# Mutating a nanobody against a Luteitalea four helix bundle protein

A loop serine sat at the heart of this site, met by both CDR1 and CDR3 of the starting nanobody. It belonged to the target, a four helix bundle protein from unclassified Luteitalea, possibly shown here as a single domain.

Target: MLRTLGMGIVRTYQDLEVWQTSIELAVDITRLANQLPQSELYALGLQLRRAAISVPSNIAEGYGRSTRPEYVRFLRIARGSNAEVSSLLIIATRLGYLSEARAARTRETNDRIAAMLTRLLQTLEGR

Starting nanobody: DVQLQESGGGLVQAGGSLRLSCAASGSVDSLFLMGWWRQAPGKEREFVARIIPGIYAELADSVKGRFTISIDSAENTLALQMNRLKPEDTAVYYCFASDDSRYWGQGTQVTVSS

Here is the predicted structure of the unmutated complex.
Amino acid sequence: MLRTLGMGIVRTYQDLEVWQTSIELAVDITRLANQLPQSELYALGLQLRRAAISVPSNIAEGYGRSTRPEYVRFLRIARGSNAEVSSLLIIATRLGYLSEARAARTRETNDRIAAMLTRLLQTLEGR
Amino acid sequence: DVQLQESGGGLVQAGGSLRLSCAASGSVDSLFLMGWWRQAPGKEREFVARIIPGIYAELADSVKGRFTISIDSAENTLALQMNRLKPEDTAVYYCFASDDSRYWGQGTQVTVSS
Repeated sequence: MLRTLGMGIVRTYQDLEVWQTSIELAVDITRLANQLPQSELYALGLQLRRAAISVPSNIAEGYGRSTRPEYVRFLRIARGSNAEVSSLLIIATRLGYLSEARAARTRETNDRIAAMLTRLLQTLEGR
Repeated sequence: DVQLQESGGGLVQAGGSLRLSCAASGSVDSLFLMGWWRQAPGKEREFVARIIPGIYAELADSVKGRFTISIDSAENTLALQMNRLKPEDTAVYYCFASDDSRYWGQGTQVTVSS
């Protein structure tokens, strides 16, 4: 039985809050990576940028899919990349590249994305 | 297995309205996505509107502000309210649903005369 949904109308993946927040994070992380020591440019910095960019990319890819397994697949990739960002931020902080205060602000945004992805996945898989 | 049956198509003058319905039967509680696609003569099938239950609904740019998609819980049907119709909306409208598989209706003709 189908139910009336009290949902907002979207026109593109760009209207999704989780996508918008992940773009903000990707920009923030890219700026962070550019400030790392030169020795990290193609090491930690590259890994940070790749993981952060992957989050909104996979959200957008999943949005375009027409079956549940397809959508879930891309959202799970996004969630994995989101977790990778968290791990890399811990490394950067322990190496002294980020202050605890700076890391906390970025981690807060990353945690919001994680919560939104988990909620989406629960909705898609809880039926 | 989901079976889809469209109704509500017909002939209408430009500026008029129609309401399409899609009756879904079978394992409808497990559906992920329901929506409407359309195909004009000599053209490829194109997206019109969709609902992903519990998440969001999406409308194509060409119909936003004129069409509304909804689920009529009293009738257990997907509906497409089409207002301010234009001749370019003339097409066969197909109901679509999916879970792990994709399901299509047989289509209903909408003709908008000037």

All structures and binding outcomes below were predicted computationally, not measured. Numbering runs sequentially along each chain, without an antibody scheme. At each step a script mutated the incumbent, the best nanobody so far. Because mutations came in groups, explanations are inferences.

## 1. Y56->T, S98->G

In CDR2, Y56 packed against the target's V10, L16 and Y63, while S98 in CDR3 hydrogen-bonded to the backbone of target S66. The variant scored below the starting design and had no reliable pose. Losing a broad aromatic face, a bonding hydroxyl, or both could account for that.

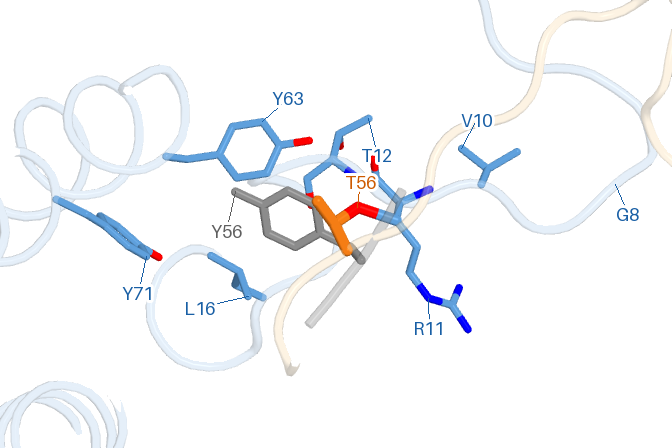
Y56->T near target V10, L16 and Y63, with the old side chain gray, the new one orange and target residues blue. The close-ups each come from a single predicted structure, whose polar contacts are dashed; a bond that most other predictions lack is treated as absent in the text.

## 2. F32->M, E58->V, R102->H

F32 in CDR1 lay against target S66, T67, R68, Y71 and L124. E58 in CDR2 touched target V10 and hydrogen-bonded to Y63. R102 in CDR3 bonded to target S66, rested on T67 and formed a salt bridge with E70.

Predicted binding was weaker, with no dependable placement. Valine cannot make glutamate's hydrogen bond, histidine is short and mostly neutral, and methionine lacks a ring, so any of these might have hurt.

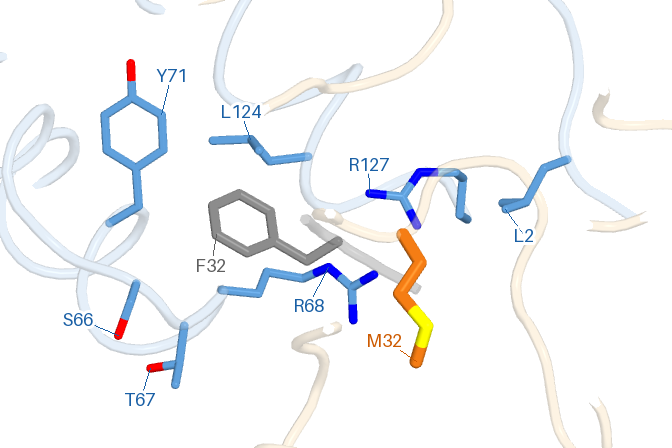
F32->M overlaid on the earlier pose, near target S66, R68, Y71 and L124.

## 3. S30->A, L33->R, I55->Y

In CDR1, the backbone of S30 bonded to target R68, and L33 grazed S66. I55 in CDR2 sat on the target's helical L120, T123 and L124. The calculation disfavored the variant and left its position uncertain. Tyrosine may have crowded that patch, or R33 may have been unwelcome near the target's arginines.

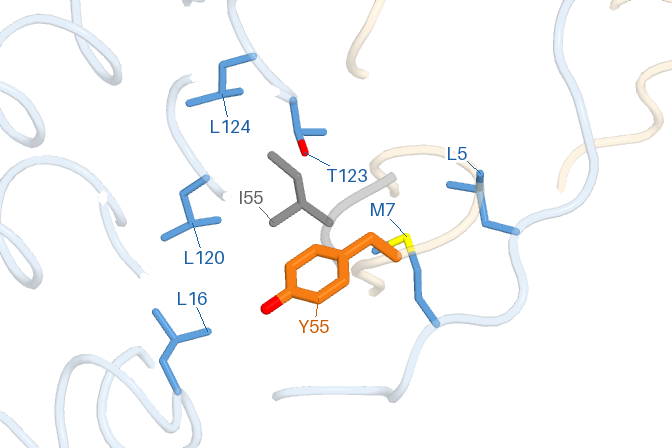
I55->Y overlaid on the earlier pose, near target L120, T123 and L124.

## 4. D99->R, D100->N

These CDR3 aspartates met the target at R68, through a backbone-to-backbone bond from D99, and at P69, where D100 packed. The variant ranked lower and could not be placed with confidence. Removing two negative charges and adding a positive one near target R68 plausibly worked against it.

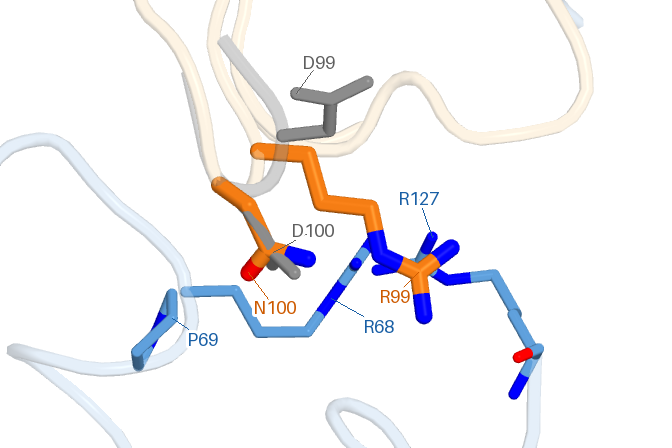
D99->R and D100->N overlaid on the earlier pose, near target R68, P69 and R127.

## 5. D29->V, P53->V

Neither D29 in CDR1 nor P53 in CDR2 touched the target consistently. The result was a poorer predicted binder without a settled pose. Contacts did not explain this, though proline may have helped shape CDR2.

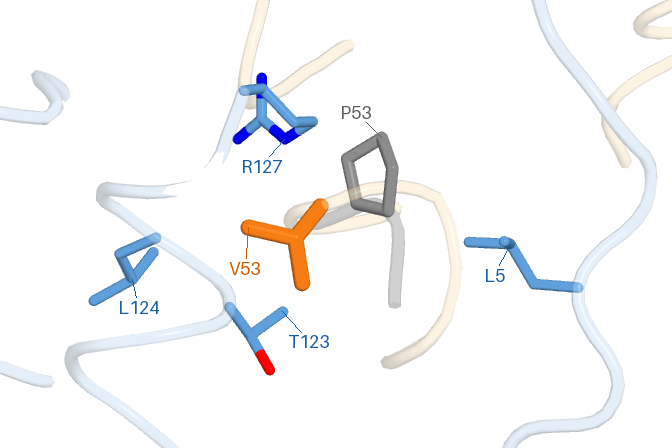
P53->V overlaid on the earlier pose, near target L5, T123 and L124.

## 6. P53->I, G54->E

P53 had no lasting contact, and its CDR2 neighbor G54 only brushed target L5, M7 and T123. This pair scored below the incumbent, still the starting design, and gave no trustworthy pose. Proline and glycine have unusual backbone preferences, so replacing both may have altered the turn.

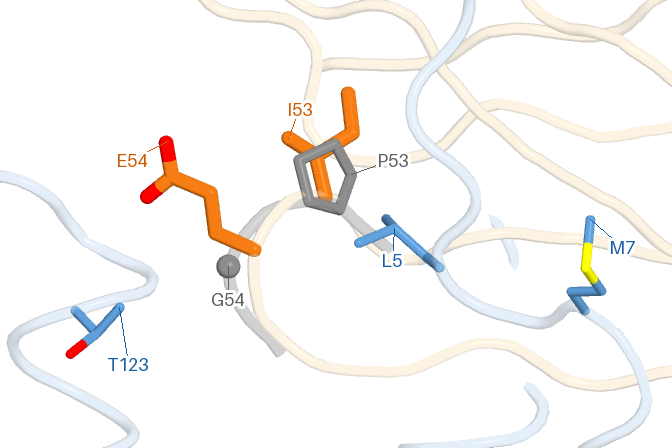
P53->I and G54->E near target L5, M7 and T123.

## 7. I51->V, G54->K

I51 in CDR2 made no regular contact, while G54 skimmed target L5, M7 and T123. Predicted binding was much stronger, and the variant became the incumbent.

V51 still had no steady partner, K54 only grazed target L5 and T123, and the nanobody's R50 lost its bond to the backbone of target R65. The contacts did not explain the gain, and neither mutation could be credited alone.

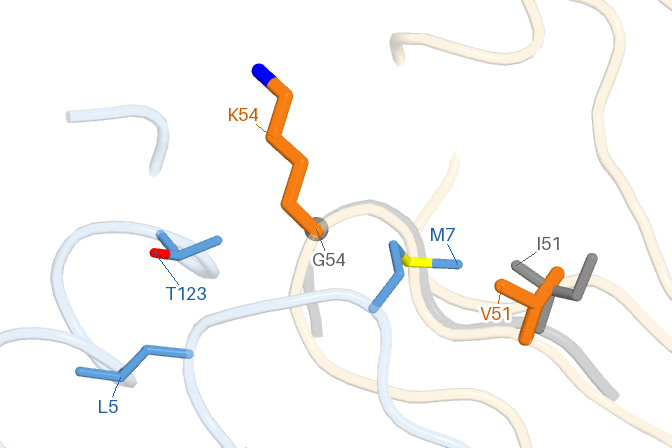
I51->V and G54->K near target L5, M7 and T123.

## 8. K54->L, I55->T

K54 lightly touched target L5 and T123, and I55 covered L120, T123 and L124. The variant ranked far lower, with no credible pose. Threonine would offer those leucines less nonpolar surface, although losing the lysine may also have mattered.

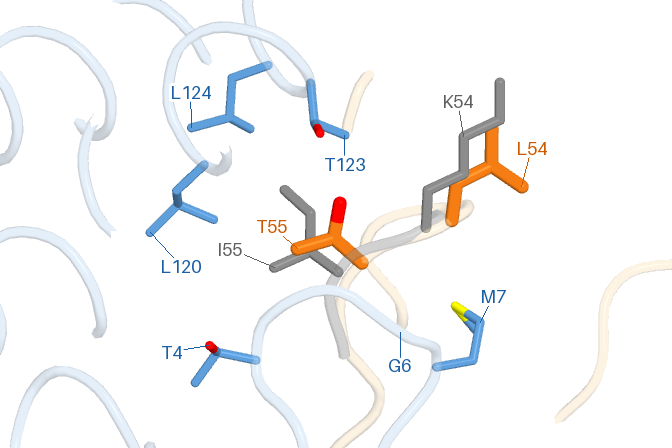
K54->L and I55->T overlaid on the earlier pose, near target L120, T123 and L124.

## 9. K54->M, E58->W, R102->Y

K54 had only its glancing contacts. E58 lay against target V10, R11 and Y63, bonding to the last, and R102 engaged target S66, T67 and E70. The calculation strongly disfavored this set and did not settle on a pose. Bulky aromatics replaced charged residues that had suitable polar partners, a likely cost.

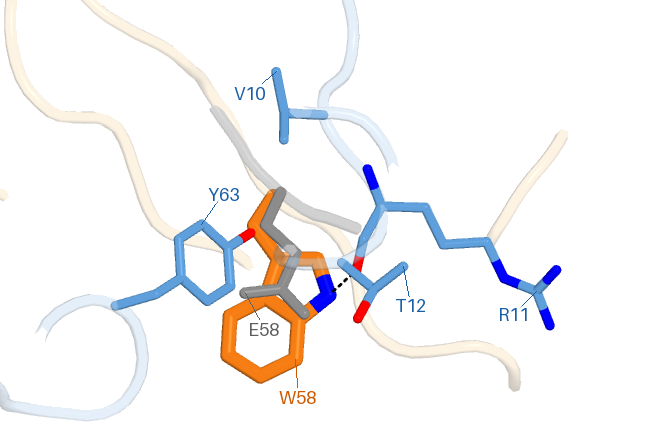
E58->W near target V10, R11 and Y63.

## 10. L33->M, I55->L

L33 just reached target R65 and S66, while I55 rested on L120, T123 and L124. The variant scored above the incumbent and replaced it.

M33 now packed against target S66, and L55 kept the same helical partners. Flexible methionine may have reached the loop more easily, or leucine's branching may have fitted the nonpolar patch better.

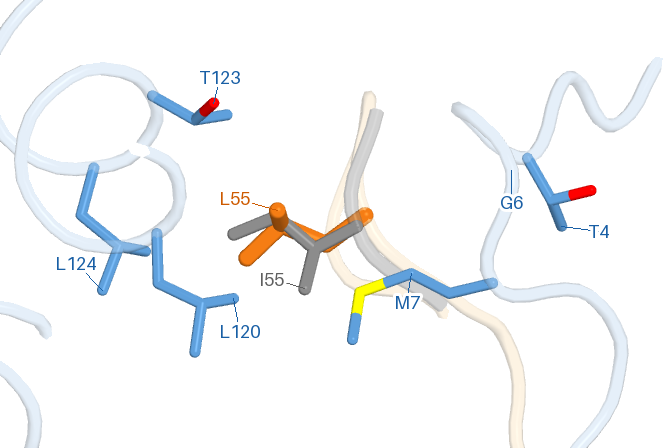
I55->L near target M7, L120, T123 and L124.

## 11. L31->S, S101->R

L31 in CDR1 made marginal contact with target R68, as did S101 in CDR3 with T67. Predicted binding was far weaker, and the pose was unresolved. Such slight contacts did not explain the drop. L31 may have supported its own loop, or R101 may have been repelled by target R68.

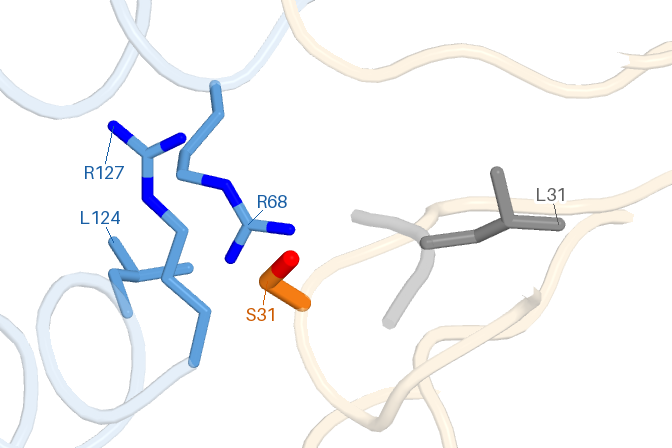
L31->S overlaid on the earlier pose, near target R68, L124 and R127.

## 12. F32->E, A57->F

F32 spanned the target's S66 to R68 stretch, Y71 and L124. A57 in CDR2 paired its backbone with those of target G8 and V10. This was a much poorer predicted binder, lacking a reliable pose. Burying a carboxylate where a ring had packed was probably costly, and F57 may have added to the penalty.

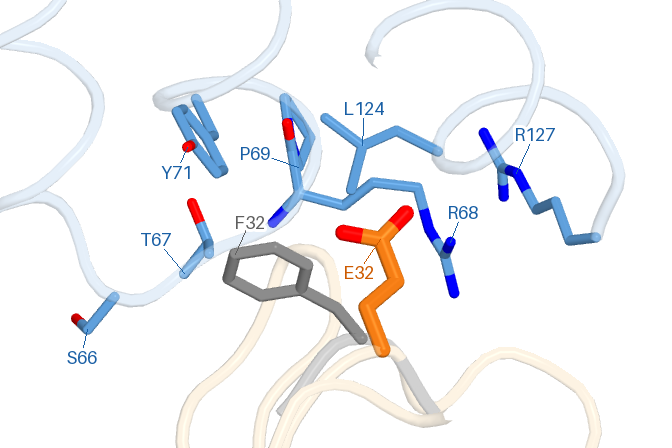
F32->E overlaid on the earlier pose, near target S66, R68, Y71 and L124.

## 13. K54->E, E58->L

K54 grazed target L5 and T123, while E58 touched V10 and R11 and bonded to Y63. The variant scored far below the incumbent and could not be positioned confidently. Leucine could not keep the bond to Y63, and the charge reversal at 54 was another possible cause.

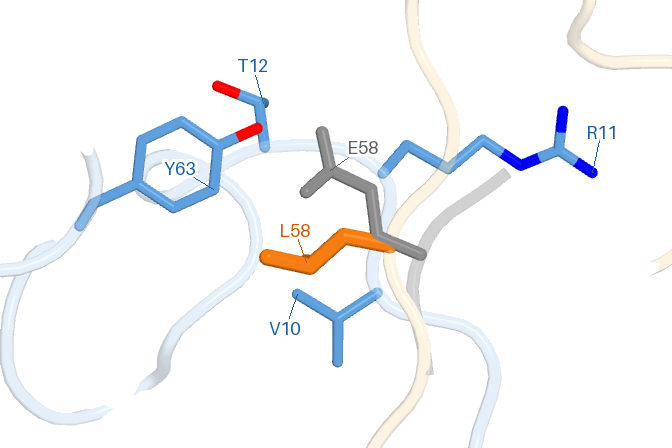
E58->L near target V10, R11 and Y63.

## 14. R50->K, A57->G, D100->E

R50 in CDR2 bonded to the backbone of target Y63, A57 paired with target G8 and V10, and D100 packed on target P69. The calculation favored the variant, which became the incumbent.

K50 only brushed Y63, while G57 and E100 kept their predecessors' contacts. The nanobody's K54 and L55 both gained backbone bonds to target G6. CDR2 may have settled closer to the target's N-terminal loop, perhaps helped by glycine's flexibility.

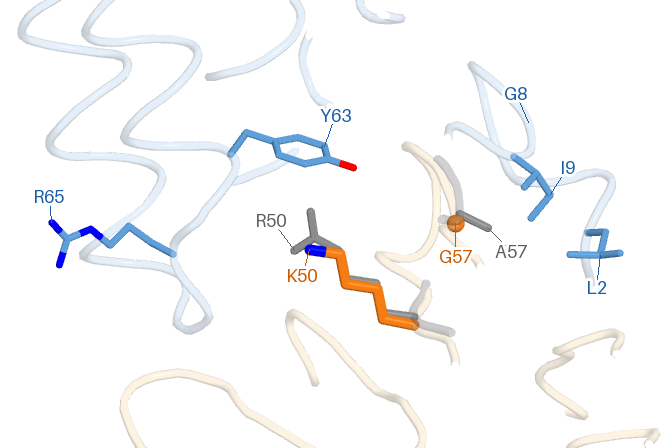
R50->K and A57->G near target G8, I9, Y63 and R65.

## 15. K54->R, S98->P

K54 now paired its backbone with target T4 and G6, and S98 bonded to the backbone of target S66. The variant ranked much lower, with no convincing pose. Arginine kept the charge, whereas proline lacks both a hydroxyl and a backbone NH and could have distorted CDR3. That made P98 the likelier cause, though it was not tested alone.

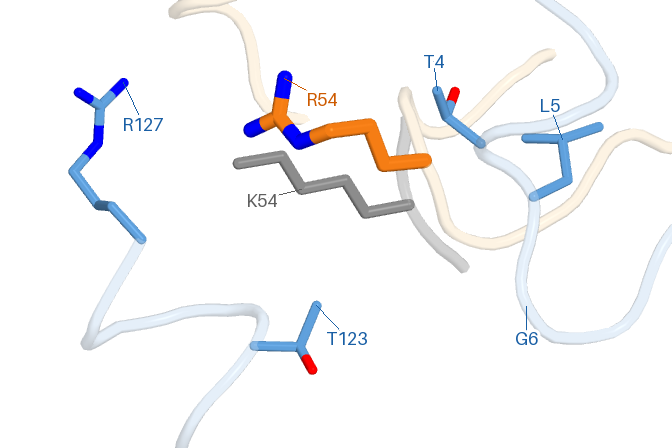
K54->R overlaid on the earlier pose, near target T4, L5 and G6.

## 16. S30->N, G57->R, E58->S

S30 bonded through its backbone to target R68, G57 paired with target G8 and V10, and E58 touched target R11 and bonded to Y63. Predicted binding was weaker.

N30 and R57 kept those backbone bonds, and R57 added packing on target T4 and I9. S58 bonded to target Y63 and the V10 backbone. However, the nanobody's I52 lost its packing on target Y71, and K54 and L55 lost their bonds to G6. The new contacts seem to have come at the expense of CDR2's overall fit.

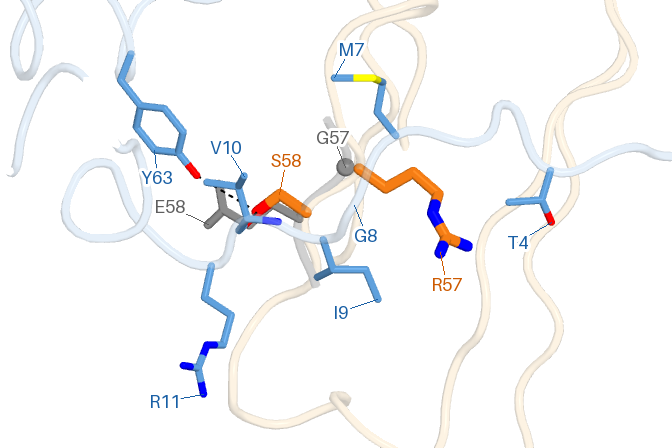
G57->R and E58->S near target T4, I9, V10 and Y63.

## 17. F32->Q, Y56->F, G57->K

F32 covered target S66 to R68, Y71 and L124. Y56 nestled among target M7, V10, L16, Y63 and Y71, hydrogen-bonding to Y71, and G57 paired with target G8 and V10.

The variant was heavily disfavored by the calculation, and its placement was uncertain. It gave up the ring at 32 and the hydroxyl at 56, while lysine may have disturbed the neighboring backbone pairing.

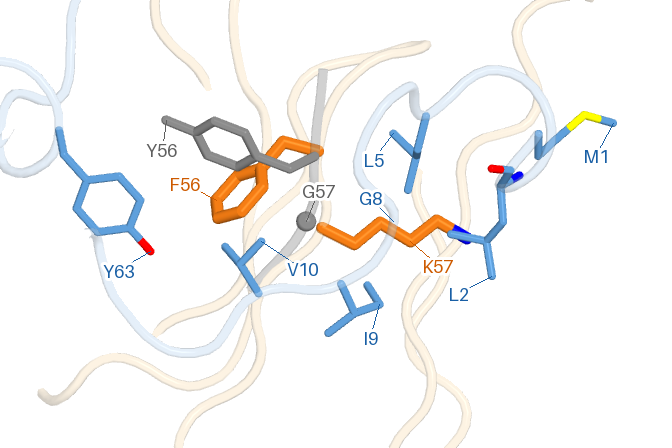
Y56->F and G57->K overlaid on the earlier pose, near target G8, V10 and Y63.

## What the predictions favored

The best design came from step 14 and carried L33->M, R50->K, I51->V, G54->K, I55->L, A57->G and D100->E. It ranked far above the start, with a confidently predicted interface.

Final nanobody: DVQLQESGGGLVQAGGSLRLSCAASGSVDSLFMMGWWRQAPGKEREFVAKVIPKLYGELADSVKGRFTISIDSAENTLALQMNRLKPEDTAVYYCFASDESRYWGQGTQVTVSS

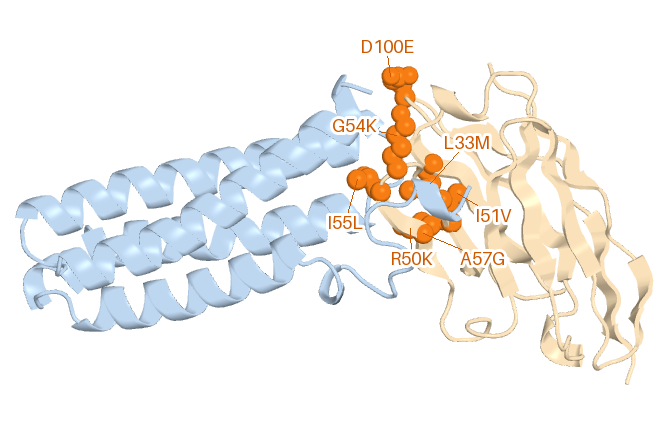
The final complex, with the target pale blue, the nanobody pale orange and side chains that differ from the start as orange spheres.

The predictions favored a CDR2 that laid its backbone along the target's N-terminal loop, from T4 to V10, with lysine at 54 and glycine at 57. Its side chains supplied an aliphatic L55 for target L120, T123 and L124, an aromatic Y56 among target V10, L16, Y63 and Y71, and a hydrogen-bonding E58 for target Y63.

Around target S66, they favored the ring of F32, packing from M33 and F96, and a hydrogen bond from S98. They also kept acidic residues at 99 and 100, near target R68 and P69, and R102 opposite target E70.

Disfavored variants included those that removed the ring at 32 or 56, put tyrosine or threonine at 55, made 58 hydrophobic, added arginine to CDR3, or replaced P53, S98 or R102. Since no mutation was tried alone, these remain preferences inferred from combinations.